Researcher: A tyrosine on a strand, next to hydrophobic helix residues, marks this site on the addiction module toxin RelE from the Parcubacteria group.

The target reads: MEDSRSPNVSHIVYSPNFERVVRKCKKKDHNLFEQLSNQMEKIIREPILGKPLRYTLKNRRRLHVGSFVLVYEFYNGELRFIDFAHHDRVYKNQ

The starting minibinder, 83 residues long, reads: SKIEEKIKLLKREARRSRDTIQVNQQLINLMEWFIRVGNDDNEERKLRKKKKSKEDKKEYEKEYKEVIKQIKEAEKELKKELS

In silico complex, binder last:
Amino acid sequence: MEDSRSPNVSHIVYSPNFERVVRKCKKKDHNLFEQLSNQMEKIIREPILGKPLRYTLKNRRRLHVGSFVLVYEFYNGELRFIDFAHHDRVYKNQ
Amino acid sequence: SKIEEKIKLLKREARRSRDTIQVNQQLINLMEWFIRVGNDDNEERKLRKKKKSKEDKKEYEKEYKEVIKQIKEAEKELKKELS
């Protein structure tokens, strides 16, 4: 059985905004950080796990981490973590 | 032949092992990044020096309060999913 659609993550990129949010999270909220880290591990194992965003952002995907939304992109082996924000900021404002 | 079938099986297992190694390497890279994000006090101190302005400090505290509020909601949702 050929597993050609199971693309592996070949490298990871973290946006500066994502780094800033994760740093704050790790310092201020250990439990949320653990939830985030668990989801990031799952994404590395299954990069297409998150729901695709709108079709104009084809490679961007989102996952819920509690009340937060983790936004990332996966394309051609590159996994890019873009943002981690409360769903009210994303969902409420459209 | 049975030998040819064994060769195919062993090649498939070898490929799976290489894929597992690649995934584990990226997981290790992630864990190392988590350590660096938490232990980069020089970068944190540089950011705190820039935030000496009252404006930056206000924004930081606002974001912190929002994160704390959302943590309580996240724990509640997680408990519902586990039950």
């Amino acid at each position: 059985m050929e597993d050609s659609r199971s693309p592996n993550v070949s490298h990871i990129v973290y946006s500066p905004n994502f780094e800033r949010v994760v740093r704050k999270c790790k310092k201020k909220d250990h439990n949320l950080f653990e939830q985030l880290s668990n989801q990031m591990e799952k994404i590395i194992r299954e990069p297409i796990l998150g729901k695709p965003l709108r079709y104009t952002l084809k490679n961007r995907r989102r996952l819920h981490v509690g009340s937060f939304v983790l936004v990332y992109e996966f394309y051609n082996g590159e996994l890019r973590f873009i943002d981690f924000a409360h769903h009210d900021r994303v969902y409420k404002n459209q | 032949s049975k030998i040819e079938e064994k060769i195919k099986l062993l090649k498939r297992e070898a490929r799976r092992s290489r894929d597992t190694i690649q995934v584990n390497q990226q997981l290790i890279n992630l864990m190392e990044w988590f350590i660096r994000v938490g232990n980069d006090d020089n970068e944190e101190r540089k950011l705190r020096k820039k935030k000496k302005s009252k404006e930056d400090k206000k924004e930081y505290e606002k974001e912190y309060k929002e994160v704390i509020k959302q943590i309580k909601e996240a724990e509640k949702e997680l408990k519902k999913e586990l039950s």

Modeller: That tyrosine is target Y14, which meets the binder's first helix. Every structure here is computed, and every binding verdict is a prediction from a modelled interface, not a measurement. Mutations are always in the binder, and each mutant is compared with the baseline, the best design so far.

Researcher: Loop residue D40 and second-helix E77 have no lasting target contacts. With D40E and E77L, does the binder hold on any differently?

Modeller: Not really; predicted binding is similar. The pose shifts and L77 meets target Y55, without evident benefit.

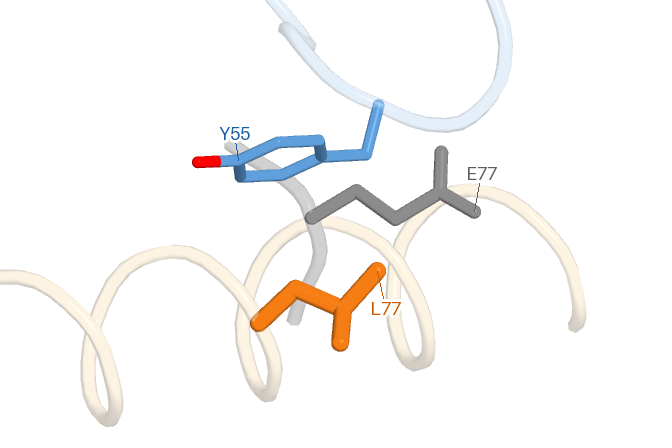
E77L near target Y55, with the old binder laid onto the new pose, the old side chain gray, the new orange and target residues blue. Each close-up shows one of several predicted models, with close polar atoms joined by dashes; only those that persist from model to model count as bonds in the text.

Researcher: I35 grazes target K26, while R48 has no steady partner. Would I35V with R48K help or hurt?

Modeller: Neither, by prediction. Although the pose moves, both conservative replacements stay peripheral.

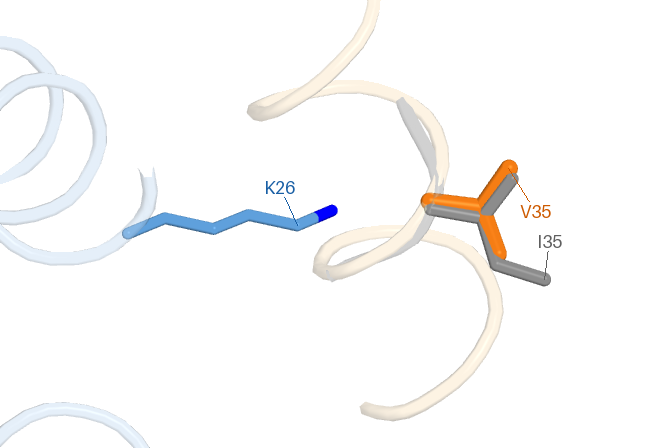
I35V beside target K26.

Researcher: In the first helix, M31 rests against target E41 and G38 brushes target K26. Does M31Y with G38T improve binding?

Modeller: Yes, in the model, and this becomes the baseline. Y31 adds a hydrogen bond to target E41, and T38 lies against target K26 and F33. The pose shifts, giving binder E43 a salt bridge to target K26. Either mutation could be responsible.

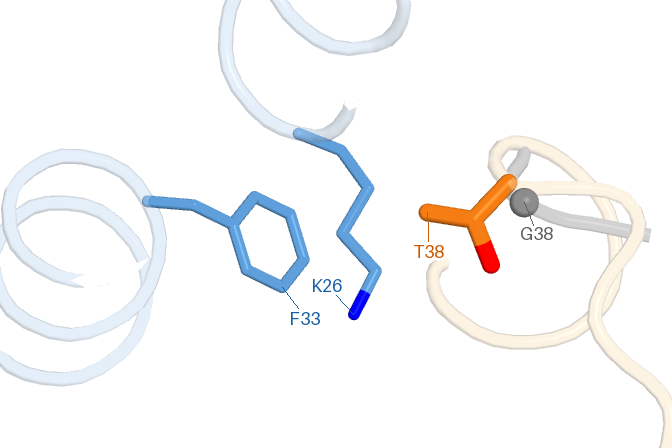
G38T with target K26 and F33.

Researcher: Q22 hydrogen-bonds to target N8 and the V9 backbone; F34 nestles among target V22, F33, S37 and M40. Tell me whether Q22W with F34Q improves affinity.

Modeller: No, predicted affinity drops. W22 only skims target S10, and Q34 just hydrogen-bonds to target S37. Losing aromatic packing on a hydrophobic patch is a plausible cost, though not isolated.

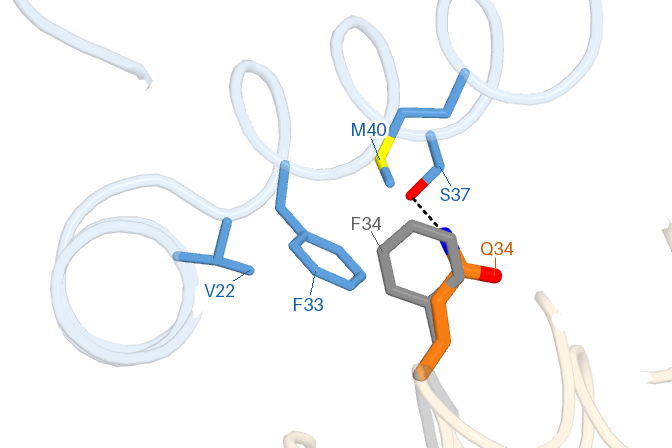
F34Q with target V22, F33, S37 and M40.

Researcher: Q22 has those same bonds, while second-helix K49 hydrogen-bonds to target N38 and pairs with target E41. Should Q22T with K49T keep, gain or lose binding?

Modeller: It is expected to lose a great deal. The pose moves, T22 scarcely reaches target V9, and T49 has no steady partner. Threonine may be too short at either position.

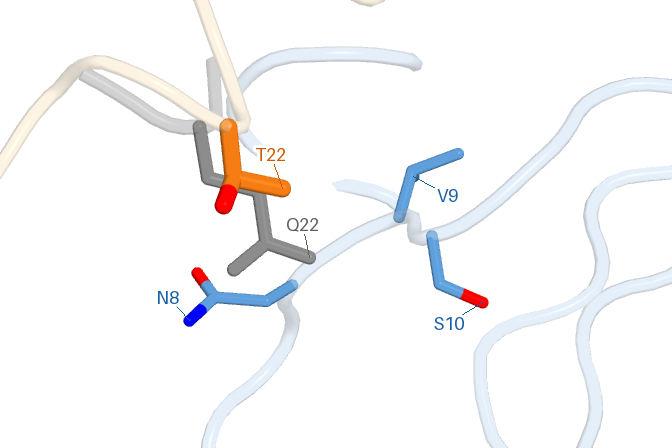
Q22T with target N8, V9 and S10.

Researcher: Loop residue E43 bridges to target K26 but lies near the like-charged target E34. Is E43D worth synthesizing for tighter binding?

Modeller: No, it is predicted to bind far worse. The bridge disappears, the pose shifts, and binder K46 loses target F33 and E34. On this baseline, the shorter acid apparently cannot reach its partner.

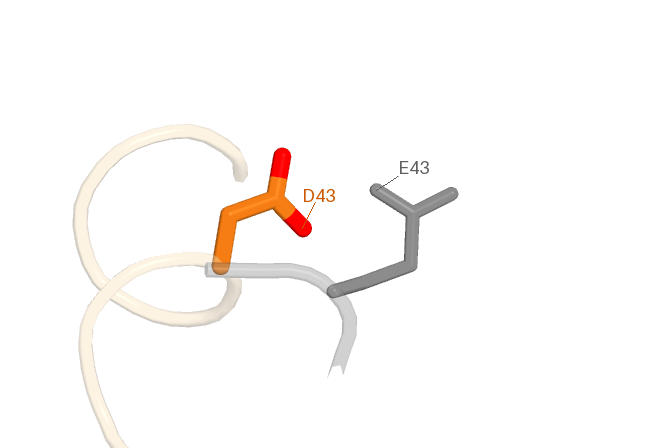
E43D, with the old binder laid onto the new pose and no target residue close enough to draw.

Researcher: W33 covers target Y14, F18, E19 and V22, hydrogen-bonding to E19; K49 holds target N38 and E41. Does swapping in W33Y and K49L change the binder's hold?

Modeller: Yes, the modelled hold weakens sharply. Y33 keeps only target Y14, and L49 loses both polar links. The smaller ring, the missing charge or both could explain it.

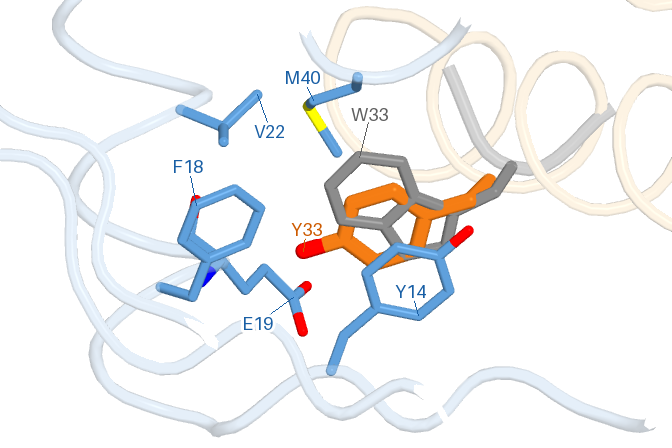
W33Y with target Y14, F18, E19, V22 and M40.

Researcher: Second-helix K46 leans on target F33 and forms a salt bridge with target E34. Would K46Y help or hurt?

Modeller: Help, the prediction says, so it joins the baseline. Y46 lies against target F33 and S37 and hydrogen-bonds to the serine, which seems to outweigh the lost bridge.

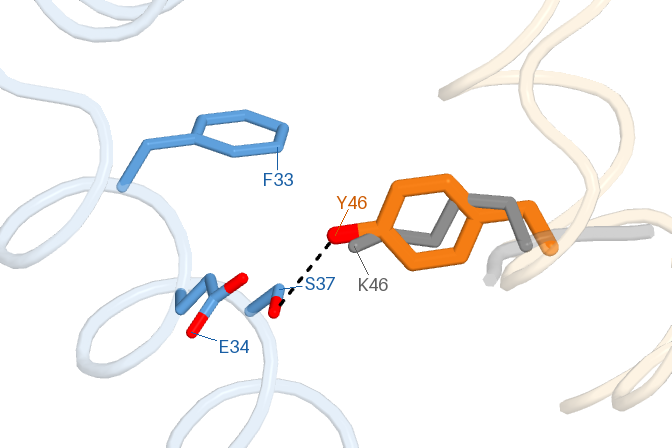
K46Y with target F33, E34 and S37.

Researcher: L27 and L30 both touch target E41 and I44, with L30 also reaching target Y14 and M40. Does L27F with L30V improve binding?

Modeller: No, computed binding worsens. F27 adds target R45, but V30 retains only target I44, probably leaving the middle of the interface underfilled.

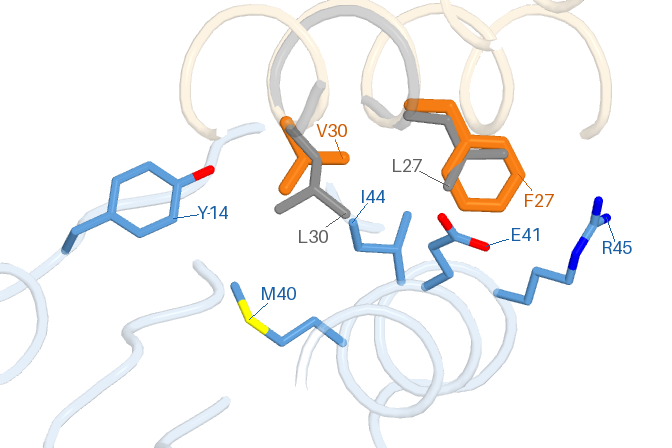
L30V and L27F with target Y14, M40, E41, I44 and R45.

Researcher: D19 hydrogen-bonds to target N8, and K49 pairs with target E41. Does affinity rise with D19P and K49Q?

Modeller: No, predicted affinity falls steeply. P19 touches target N8 without the bond, and Q49 trades the salt bridge for a hydrogen bond. Lost charge may matter, and proline can also strain a helix.

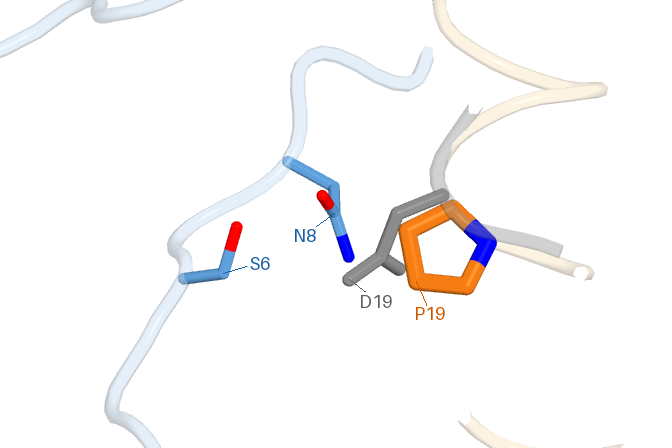
D19P with target S6 and N8.

Researcher: T20 makes no consistent target contact. Is T20A expected to keep, gain or lose binding?

Modeller: It is expected to keep it. A20 also stays off the target, which probably explains the indifference.

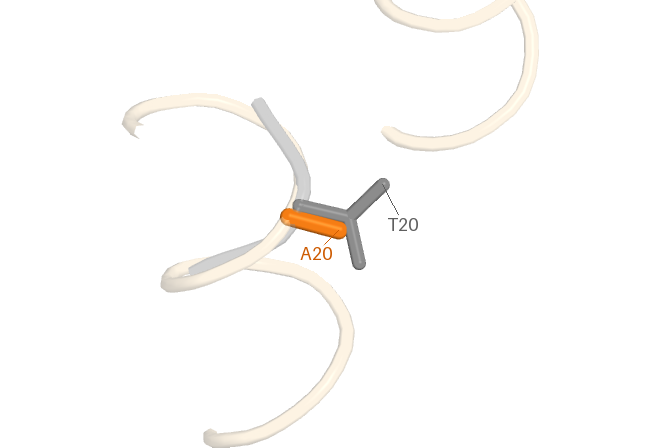
T20A, with no target residue near enough to draw.

Researcher: W33 spans target Y14, F18, E19 and V22. Is W33V worth making for a tighter binder?

Modeller: No, predicted binding is far weaker. V33 reaches only target Y14, and binder V37 loses its backbone hydrogen bond to target R23. Valine appears too small for this broad surface.

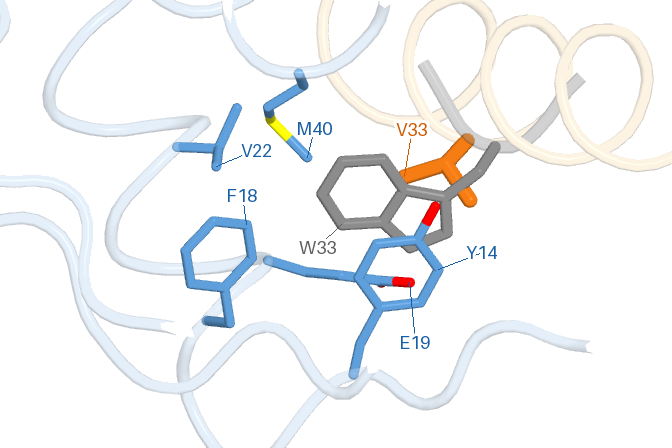
W33V with target Y14, F18, E19, V22 and M40.

Researcher: Q22 touches and hydrogen-bonds to target N8. Does Q22E hold on any differently?

Modeller: Not really, in the model. E22 keeps the hydrogen bond, suggesting that a similarly sized acid serves about as well.

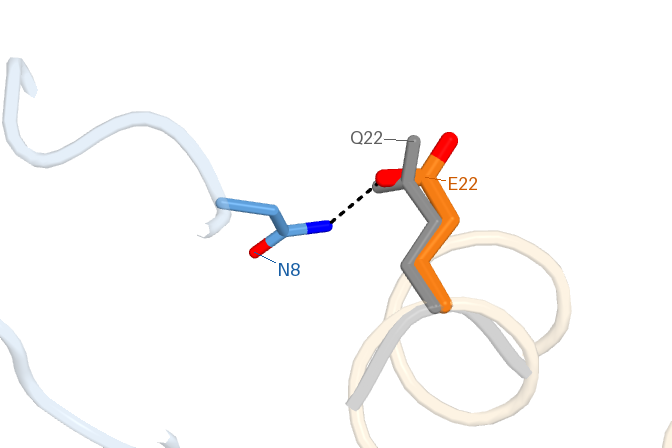
Q22E beside target N8.

Researcher: V23 skims target I44 and R45, while W33 covers the patch around target Y14. Would V23E with W33H help or hurt?

Modeller: Hurt, and badly, by prediction. E23 gains a salt bridge to target R45, but H33 loses target F18 and V22. Reduced hydrophobic cover may be the cost, though the glutamate could contribute.

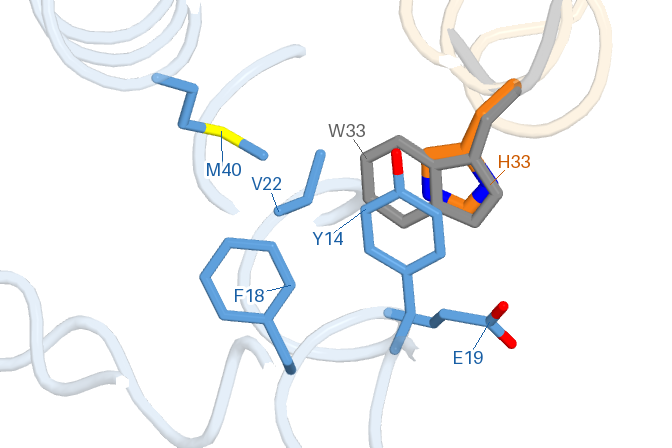
W33H with target Y14, F18, E19, V22 and M40.

Researcher: E43 now only grazes target K26; Y46 sits against target F33 and S37, bonding to the latter. Does E43D with Y46I improve binding?

Modeller: Yes, predicted binding improves, and both enter the baseline. I46 hardly touches target F33, yet D43 bridges to target K26, which binder D40 also meets. Since E43D alone fares so poorly beside K46, its effect seems to depend on its neighbours. Perhaps isoleucine lets the loop settle closer.

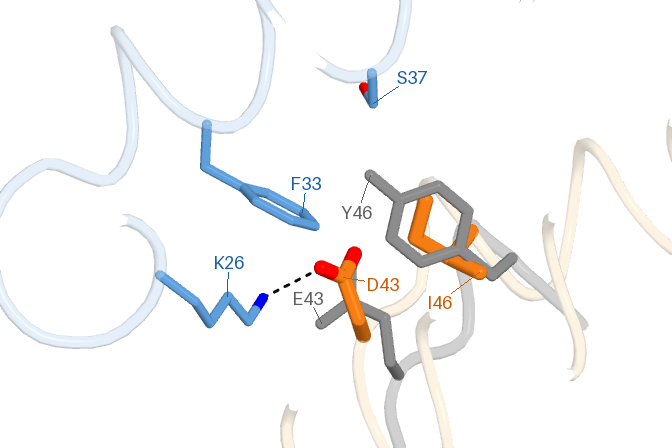
Y46I and E43D with target K26, F33 and S37.

Researcher: First-helix R15 has no stable partner, and D40 now forms a salt bridge with target K26. Tell me whether R15W with D40Y raises affinity.

Modeller: No, modelled affinity drops. W15 touches and hydrogen-bonds to target S4, but Y40 leaves the target. The lost charge pair probably outweighs the new contact.

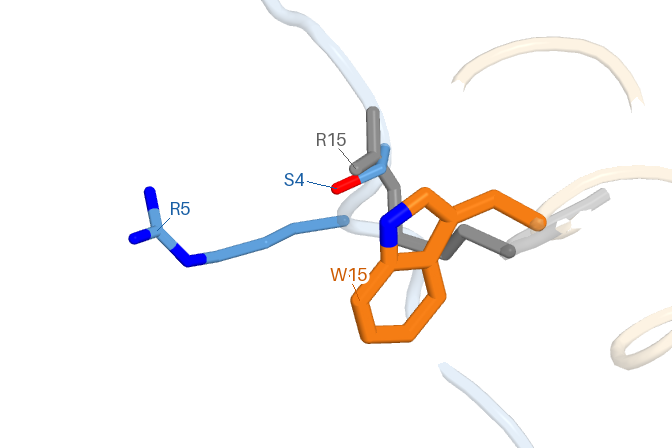
R15W with target S4 and R5.

Researcher: Q26 lies on target V9 and bonds to the S10 backbone; I46 brushes target F33. Should Q26N with I46W keep, gain or lose binding?

Modeller: Keep it, according to the prediction. N26 bonds to the target V9 backbone instead, and W46 covers target F33 and S37. Binder Q22 and L30 lose some contacts, so the changes may cancel.

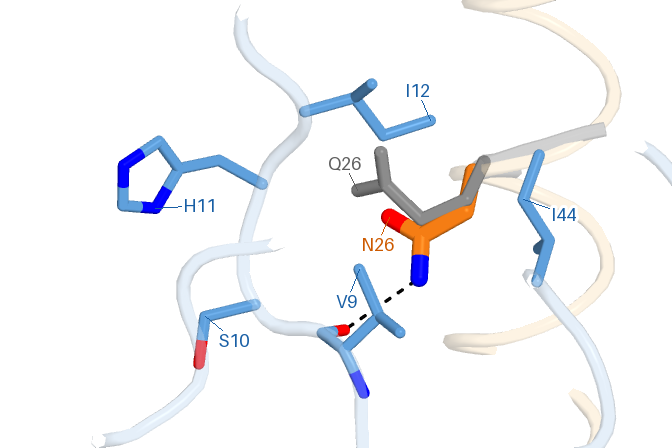
Q26N with target V9, S10, H11, I12 and I44.

Researcher: Q22 bonds to target N8 and V9, and W33 still spans target Y14, F18, E19 and V22. Is Q22L with W33Y worth synthesizing?

Modeller: Probably not; predicted binding looks unchanged. L22 merely grazes target N8, and Y33 keeps target Y14 and E19. The contacts don't explain this tolerance, but it casts suspicion on K49L in the earlier W33Y mutant.

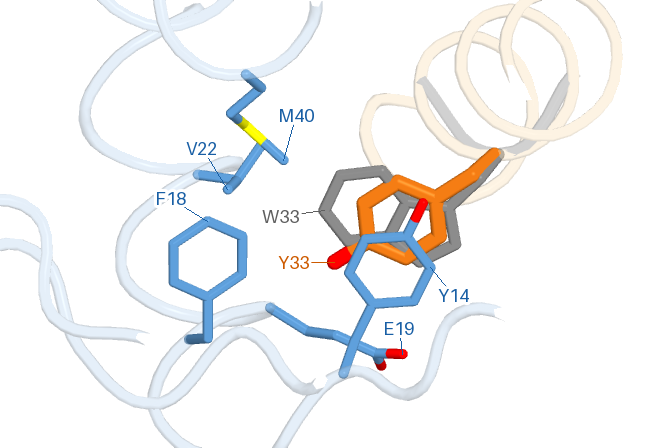
W33Y against target Y14, F18, E19, V22 and M40.

Researcher: K49 rests against target E41 in a salt bridge. Does K49R change the hold?

Modeller: Not really, as modelled. R49 keeps the bridge and adds a hydrogen bond to target N38, so the positive charge may be what counts.

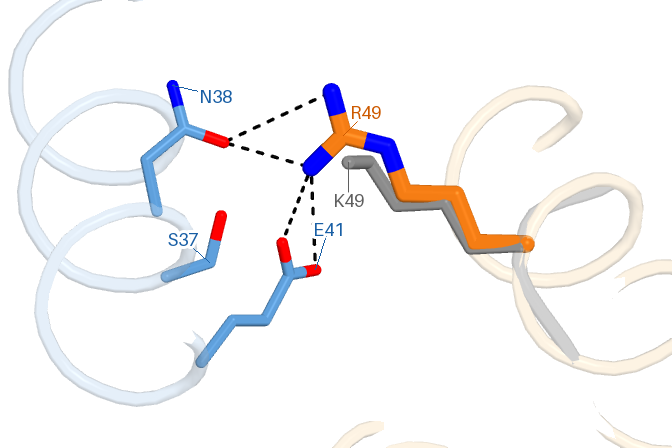
K49R with target S37, N38 and E41.

Researcher: Which design ranks highest overall?

Modeller: The baseline carrying M31Y, G38T, E43D and K46I relative to the start. It is predicted to bind far better than the starting design, with a confidently modelled interface.

Its sequence is: SKIEEKIKLLKREARRSRDTIQVNQQLINLYEWFIRVTNDDNDERILRKKKKSKEDKKEYEKEYKEVIKQIKEAEKELKKELS

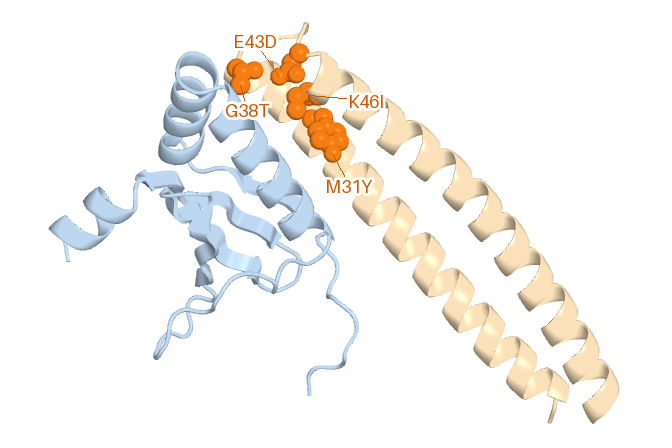
The whole final complex, with the target pale blue, the binder pale orange and side chains that differ from the start as orange spheres.

Researcher: What does this target want from a binder?

Modeller: The predictions favor a hydrophobic face on the first helix: L27 and L30 against target I44, F34 against target F33 and M40, and a large aromatic at position 33 over target Y14. Tryptophan covers the most there, although tyrosine is tolerated in one setting. Y31 and T38 are favored as a pair, while positions 22 and 26 allow some variation.

Around that face, they favor complementary charges: aspartates at binder 40 and 43 for target K26, with D43 favored only alongside I46, and lysine or arginine at 49 for target E41.

They argue against valine at 33. Less certainly, because those mutations come in pairs, they also disfavor histidine there, shrinking L30, making F34 polar, putting proline at 19, and removing the charge at 40 or 49.